Target, a TetR/AcrR family transcriptional regulator from Pectobacteriaceae: MPPRSNEKLLKELAAAISSHPRATLQELAELVSVSKATLYRNFGTREELVLAVITVAEDAVKDIIQDIEKYVADSSLEVGIVFNAIVREHFNNKEFLMLYCHNQSDAGKAYLNLYTQSLNDFFHKWQKNNFFRVDISCTELTELFISIVYGMIESVCQKRVAEVKVEEIIRLFFFHGSINNLKI

Starting design, a 69-residue minibinder: DRDRRRRRRRRIEARLAAAVSLLKRLERKLQEREDGDDDDDDDDDREDLRNLKRRFRRKIRELRRELRQ

Predicted structure:
């Protein structure tokens, strides 16, 4: 069996923790198809393993925030390319995002607010340029984006839909439904 | 209130202890890789471990800052 990358193992652990928040170290090992000894050697106790996974999930959120801020600041980028990149980054990090967004610790609240603000800034920038409709606020567009993307992420994680098709559906349904609707 | 601040502090202290323990595990794993024979696959493993070590060093600094607040 080919060796599993550290990133793939951490994503699988994030998904297992999200689905089974009370799972023991033994149960987590079973869910990701490794021995308990392997998990303990790499990460230590259950508490230490959960911290390791949450730390990587937090970094994924920070990276998304930083990338959105860069896209908003770069006047040369087309909004369609930016939107597709934002959606892709969510799906590339879906296991980490699902885990982090269900973490209600006080330490995590600052990055959730910054994450939401980065999306607000994205929609606001292109509302000012008359690309996105202005009859729905940037805050409302952000909440719709989060609701649709995370709902579809959950469906992909539960294997109810294929990931490639879902990214296209979000582009066709949300992106085209959120543009400024010119009269015929 | 004081109870909420005490719970927050205890959570941060627990996370700091866990992060220090994980950093020690990563340092031990890196030493084991350096003591073994060199291999191209081992170079990729070493870089992954160095990246994780850097992340947990950064996390420890963050948690120490939070304790001072």
């Amino acid at each position: 069996m080919p060796p599993r990358s550290n990133e793939k193992l951490l994503k699988e652990l994030a998904a297992a923790i999200s689905s089974h928040p009370r799972a023991t170290l033994q149960e987590l090992a079973e869910l990701v198809s490794v021995s308990k000894a392997t998990l303990y050697r790499n990460f230590g106790t259950r508490e230490e393993l959960v911290l390791a996974v949450i730390t990587v999930a937090e970094d994924a959120v920070k990276d998304i925030i930083q990338d959105i801020e860069k896209y908003v600041a770069d006047s040369s980028l087309e909004v369609g390319i930016v939107f597709n990149a934002i959606v892709r980054e969510h799906f590339n990090n879906k296991e980490f995002l699902m885990l982090y967004c269900h973490n209600q610790s006080d330490a995590g609240k600052a990055y959730l607010n910054l994450y939401t603000q980065s999306l607000n800034d994205f929609f606001h920038k292109w509302q000012k340029n008359n690309f996105f409709r202005v009859d729905i606020s940037c805050t409302e567009l952000t909440e719709l984006f989060i609701s649709i993307v995370y709902g579809m992420i959950e469906s992909v994680c539960q294997k109810r839909v294929a990931e490639v098709k879902v990214e296209e559906i979000i582009r066709l349904f949300f992106f085209h439904g959120s543009i400024n609707n010119l009269k015929i | 209130d004081r109870d909420r601040r005490r719970r927050r502090r205890r959570r941060i202290e627990a996370r700091l202890a866990a992060a220090v323990s994980l950093l020690k595990r990563l340092e031990r794993k890196l030493q084991e890789r350096e003591d073994g024979d060199d291999d191209d696959d081992d170079d990729d493993d070493r870089e992954d471990l160095r990246n994780l070590k850097r992340r947990f060093r950064r996390k420890i600094r963050e948690l120490r800052r939070e304790l001072r607040q």

The site on the target spans its N-terminal residues, a largely helical stretch from Tyr40 to Lys62, and a patch around Asp106. The binder has two helices, and initially no reliable placement on the target. All structures and binding changes here are computed predictions, with no laboratory measurement behind them. Each variant is built on, and compared with, the best design so far, called the reference.

## Variant 1

Q: What happens on changing the binder's arginine 55 to lysine?

A: Predicted binding is essentially unchanged. The swap keeps the positive charge, and the binder still lacks a reliable placement. The starting design remains the reference.

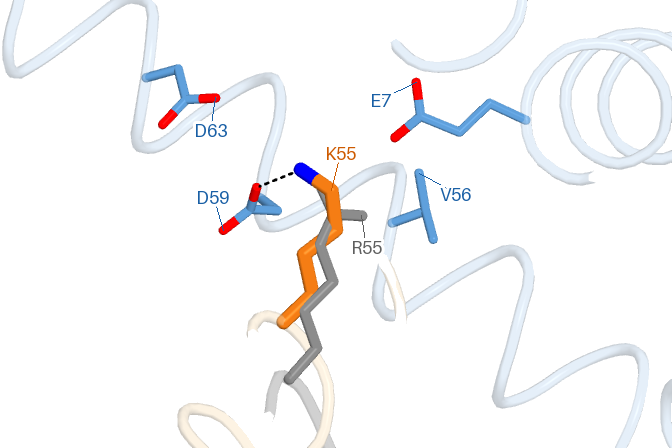
Arginine 55 to lysine with target Val56 and Asp59, showing the old side chain in gray, the new in orange and target residues in blue. Here and below, any dashes link polar atoms that lie close in one sampled model; the description keeps to bonds found in a majority of the models.

## Variant 2

Q: What about arginine 15 to serine, leucine 22 to glutamine, phenylalanine 56 to leucine and arginine 58 to glycine?

A: Predicted affinity falls, and the set is dropped. The substitutions span both helices, but without a dependable complex, contacts cannot explain the loss.

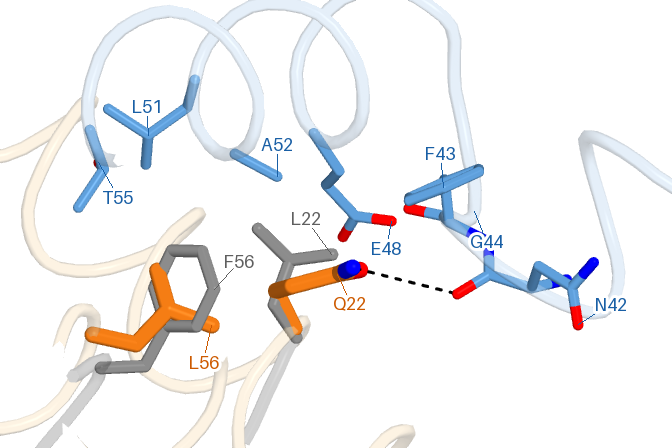
Leucine 22 to glutamine and phenylalanine 56 to leucine, with target Phe43, Leu51 and Ala52.

## Variant 3

Q: Suppose we change alanine 19 to histidine, leucine 22 to phenylalanine, leucine 52 to arginine and glutamate 62 to glutamine?

A: This variant is predicted to bind worse and is discarded. Its placement is also uncertain, so no single substitution can be blamed.

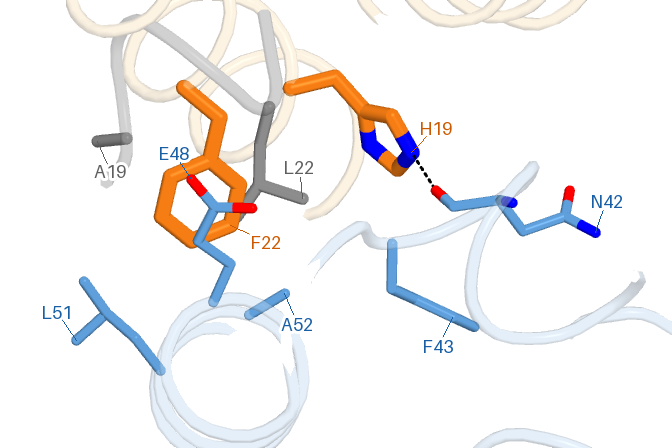
Leucine 22 to phenylalanine and alanine 19 to histidine, with target Phe43, Glu48 and Leu51.

## Variant 4

Q: What does lysine 29 to glutamine do in the first helix?

A: Predicted affinity rises, making this the reference. The binder now settles into a defined position, with Gln29 resting against target Asn42 and hydrogen bonding to its backbone. Removing a positive charge near target Arg41 may also help.

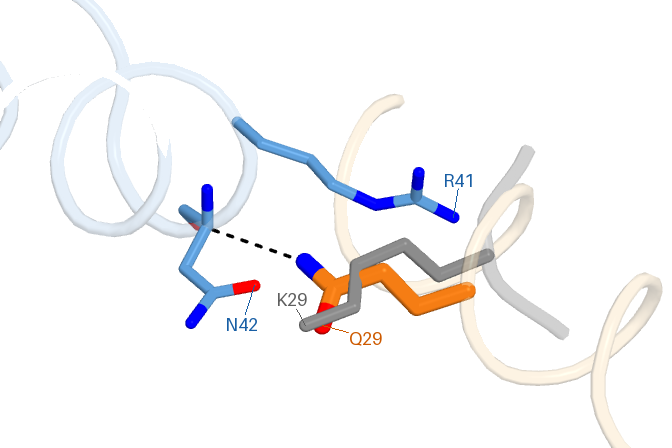
Lysine 29 to glutamine, with target Arg41 and Asn42.

## Variant 5

Q: And leucine 22 to phenylalanine, on its own?

A: Predicted binding is about the same, so leucine stays. Leu22 touches target Phe43, Glu48, Leu51 and Ala52, whereas the ring keeps only Phe43 and Ala52. A new salt bridge from binder Arg11 to target Asp106 may offset that loss.

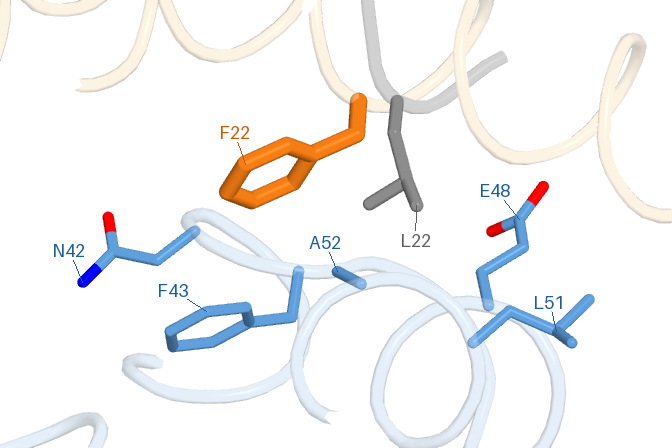
Leucine 22 to phenylalanine, with target Phe43, Glu48, Leu51 and Ala52.

## Variant 6

Q: In the second helix, what follows from leucine 52 to tryptophan?

A: Predicted binding is improved, and Trp52 is kept. Leucine reaches only target Leu10. Tryptophan adds target Met1, Pro2 and Val56, plus a hydrogen bond to the Pro2 backbone. The binder shifts, and its Arg25 releases target Tyr40 and Phe43. The broad indole ring probably suits this nonpolar surface by joining the target's N-terminus to its helices.

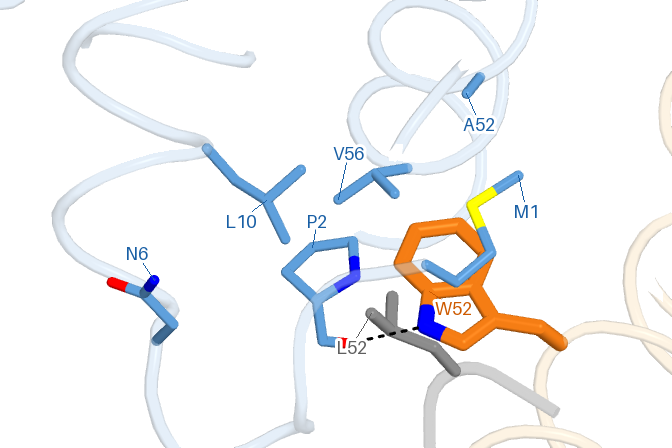
Leucine 52 to tryptophan, with target Met1, Pro2, Leu10 and Val56.

## Variant 7

Q: How does arginine 55 to tyrosine fare?

A: Predicted affinity falls, and arginine stays. Arg55 lies against target Thr55 and forms a salt bridge with target Asp59. Tyrosine touches target Val56 and hydrogen bonds to Asp59, but cannot pair with its charge. The binder moves, and its Arg58 loses Asp59 too, suggesting that this carboxylate favors positive partners.

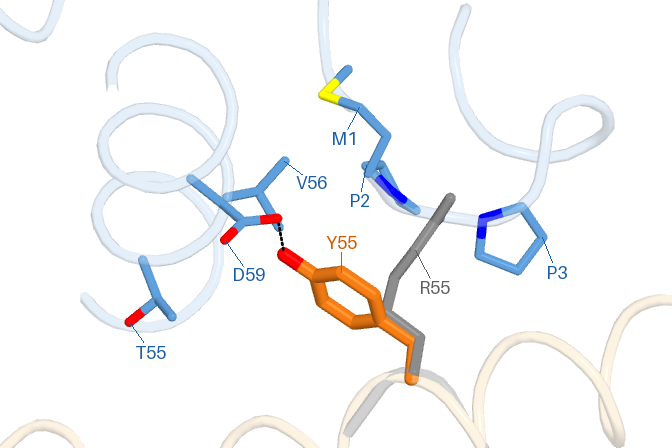
Arginine 55 to tyrosine, with target Thr55, Val56 and Asp59 and the old binder overlaid on the new placement.

## Variant 8

Q: What comes of aspartate 44 to glutamate?

A: Predicted binding is effectively unchanged, as is the reference. Neither acid makes lasting contact with the target, which plausibly explains the indifference.

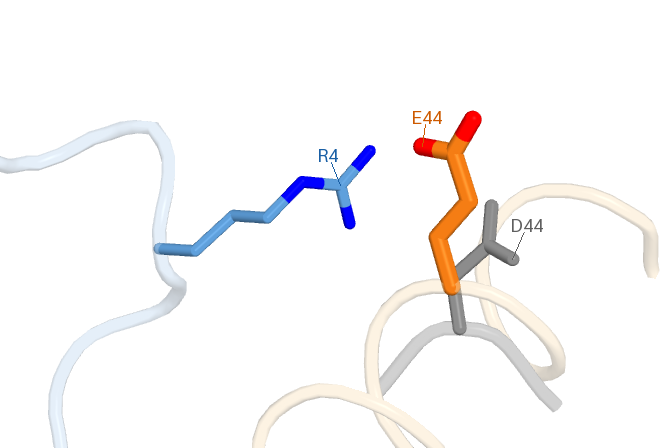
Aspartate 44 to glutamate, with target Arg4.

## Variant 9

Q: What if aspartate 45 to glutamate accompanies arginine 55 to tyrosine?

A: The pair is predicted to bind far worse and is rejected. Tyr55 again trades the salt bridge to target Asp59 for a hydrogen bond, and in the shifted binder Trp52 loses target Val56. Neither acid at binder position 45 touches the target steadily, so its role in the steeper drop is unclear.

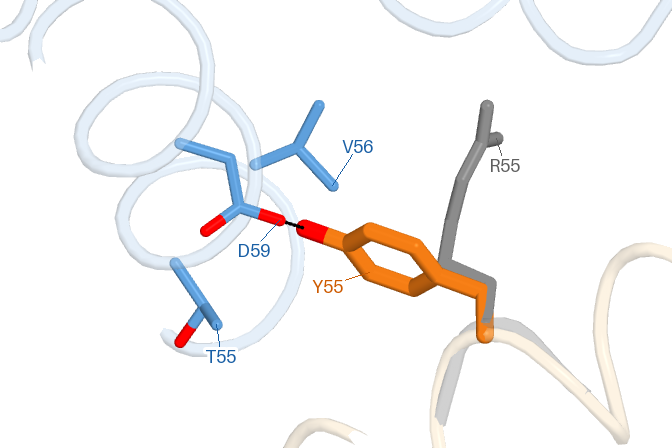
Arginine 55 to tyrosine, with target Thr55, Val56 and Asp59 and the old binder superimposed on the new placement.

## Variant 10

Q: With Trp52 present, what does leucine 22 to phenylalanine do?

A: Predicted binding is reduced, so leucine remains. The ring exchanges target Met1, Glu48 and Leu51 for Phe43 and Ala52. Binder Asp45 gains a salt bridge to target Arg4, but binder Glu62 loses its hydrogen bond to target Tyr111. The ring's value seems to depend on its surroundings.

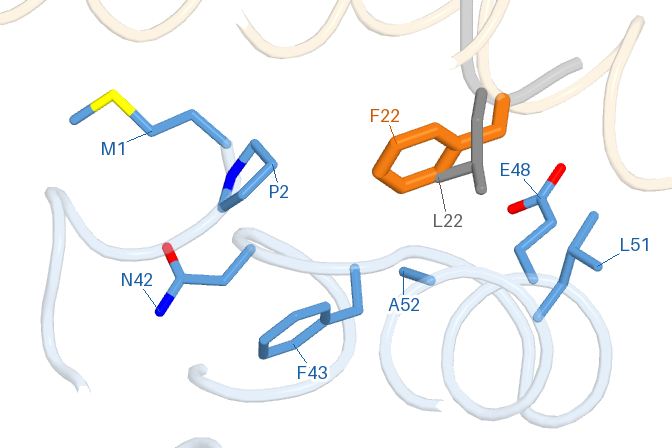
Leucine 22 to phenylalanine, with target Met1, Phe43, Glu48, Leu51 and Ala52.

## Variant 11

Q: Now, arginine 15 to glutamine, aspartate 44 to glutamate, aspartate 48 to glutamate and glutamate 66 to histidine?

A: Predicted affinity rises, and all four enter the reference. Binder Gln15 retains target Leu51 and adds Ser105, while binder Glu44 makes no steady contact. Binder Glu48 keeps target Pro3 but loses a hydrogen bond to the Arg4 backbone. His66 stays against target Ala107, giving up a backbone hydrogen bond but removing a negative charge beside target Asp106. Relieving that repulsion is a plausible benefit, though these substitutions cannot be credited separately.

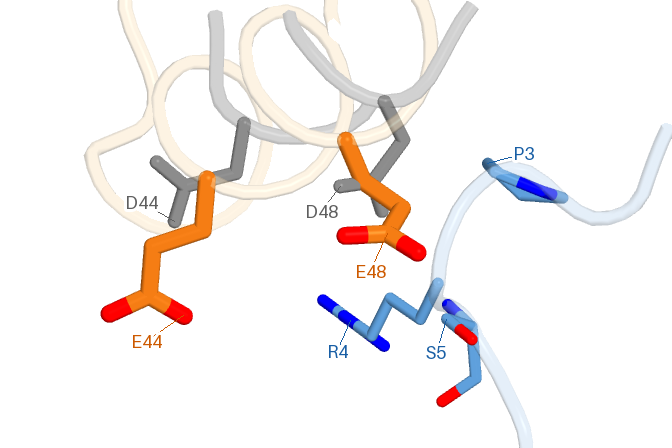
Aspartates 48 and 44 to glutamate, with target Pro3, Arg4 and Ser5.

## Variant 12

Q: How about leucine 22 to phenylalanine with asparagine 51 to glycine?

A: This combination is predicted to bind better, and both are carried forward. Phe22 keeps target Phe43 and Ala52 while releasing Met1 and Glu48, and binder Phe56 gains target Leu51. Binder position 51 has no lasting contact either way. Phe22 has these same partners in variants 5 and 10, so its contacts do not explain the gain.

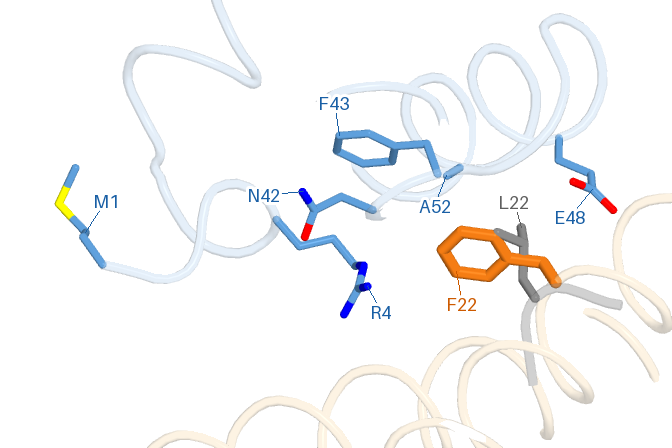
Leucine 22 to phenylalanine, with target Met1, Phe43, Glu48 and Ala52.

## Variant 13

Q: What results from the binder's glutamate 48 to isoleucine?

A: Predicted binding is improved, giving a new reference. In the previous one, the glutamate hydrogen bonds to target Ser5. Isoleucine instead nestles against target Met1 and Arg4, while binder Glu44 gains a salt bridge to Arg4 and Phe22 reaches target Pro2. Nonpolar contact here appears to be worth more than the surrendered hydrogen bonds.

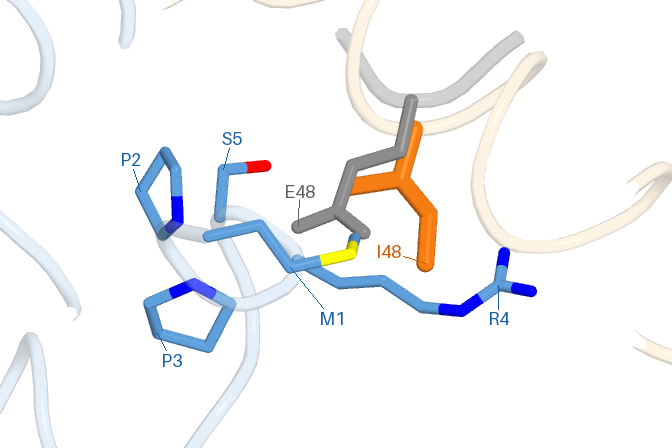
Glutamate 48 to isoleucine, with target Met1, Arg4 and Ser5.

## Variant 14

Q: What follows from glutamine 29 to asparagine, aspartate 45 to glutamate, arginine 55 to glutamate and lysine 59 to histidine?

A: Predicted affinity falls sharply, and none is kept. The binder no longer docks reliably. In the reference, Gln29 and Asp45 touch target Met1, while Arg55 and Lys59 pair with target Asp59 and Glu58, respectively. Removing positive charges and adding a negative one opposite those acids is a likely, but unisolated, cause.

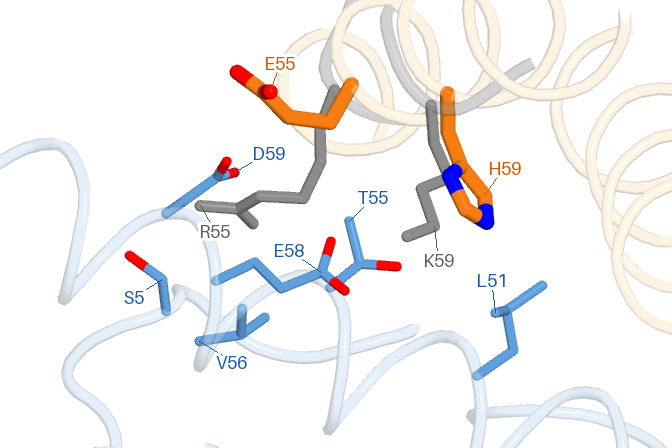
Arginine 55 to glutamate and lysine 59 to histidine, overlaid on the earlier placement, with target Thr55, Glu58 and Asp59.

## Variant 15

Q: What about alanine 18 to aspartate with leucine 49 to threonine?

A: Predicted binding is greatly reduced, and the reference stands. Like alanine, Asp18 only grazes target Glu47, Glu48 and Leu51, but it brings negative charge near those glutamates. Thr49 loosens leucine's hold on target Met1. Binder Ile48 also loses Met1, and Glu44 loses target Arg4. Either substitution could be responsible.

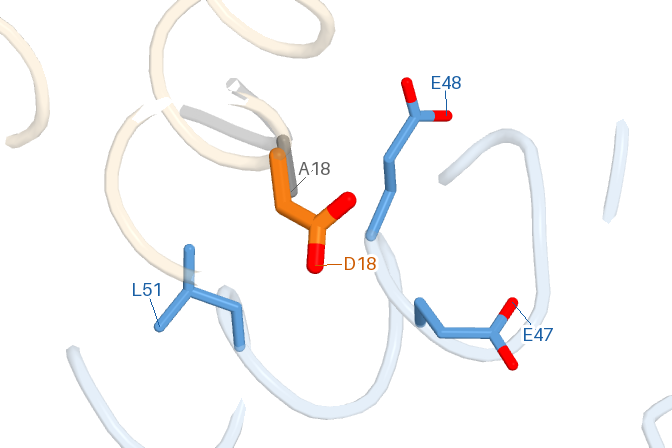
Alanine 18 to aspartate, with target Glu47, Glu48 and Leu51.

## Variant 16

Q: And alanine 18 to phenylalanine, glutamine 29 to tyrosine, phenylalanine 56 to tryptophan and arginine 58 to glutamine?

A: The variant is predicted to bind much worse and is dropped. Its placement becomes uncertain. Larger rings may crowd the interface, including where Phe56 meets target Leu51, Ala52 and Thr55, and glutamine cannot reproduce Arg58's salt bridge to target Asp59. Their separate effects are unknown.

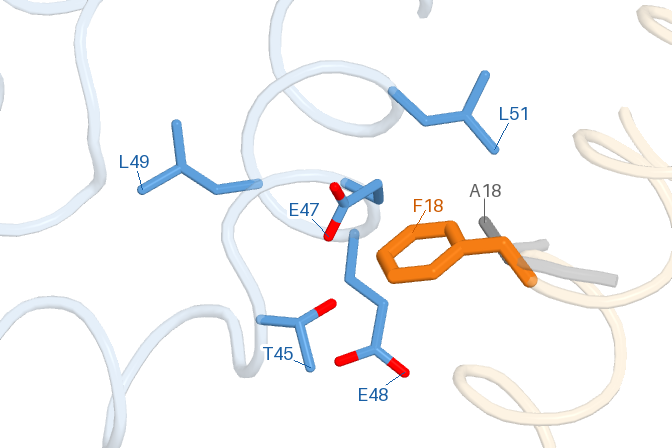
Alanine 18 to phenylalanine, overlaid on the earlier placement, with target Glu47, Glu48 and Leu51.

## What the target wants

Variant 13 is the best design overall, with a confidently modelled interface and far better predicted binding than the start: DRDRRRRRRRRIEAQLAAAVSFLKRLERQLQEREDGDDDDDDDEDREILRGWKRRFRRKIRELRRHLRQ

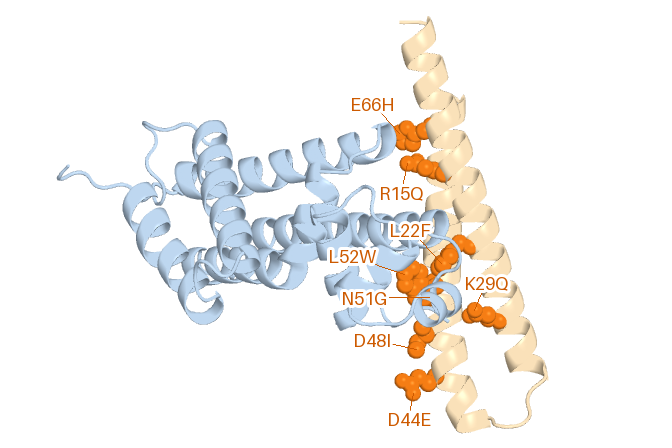
The final complex, with the target pale blue, the binder pale orange and side chains that differ from the start as orange spheres.

The predictions favor a nonpolar center that holds the target's N-terminus against its helices. Binder Trp52 supplies a large ring across target Pro2, Leu10, Ala52 and Val56, with Phe22 and Phe56 covering neighboring surface. Aliphatic Ile48 and Leu49 meet target Met1, as does neutral Gln29. The gains at binder positions 29, 48 and 52 each come from a single substitution, whereas Phe22's benefit remains uncertain.

Around this center, the predictions favor complementary charges. Binder Arg55 and Arg58 pair with target Asp59, Lys59 with target Glu58, Arg25 with target Glu48, and Arg11 with target Asp106. Binder Glu44 and Glu62 meet target Arg4 and Lys62, respectively.

The clearest thing to avoid is tyrosine in place of binder Arg55. Combined substitutions also caution, less firmly, against acids at binder positions 18, 55 and 66, a small polar residue at 49, and adding several bulky rings at once.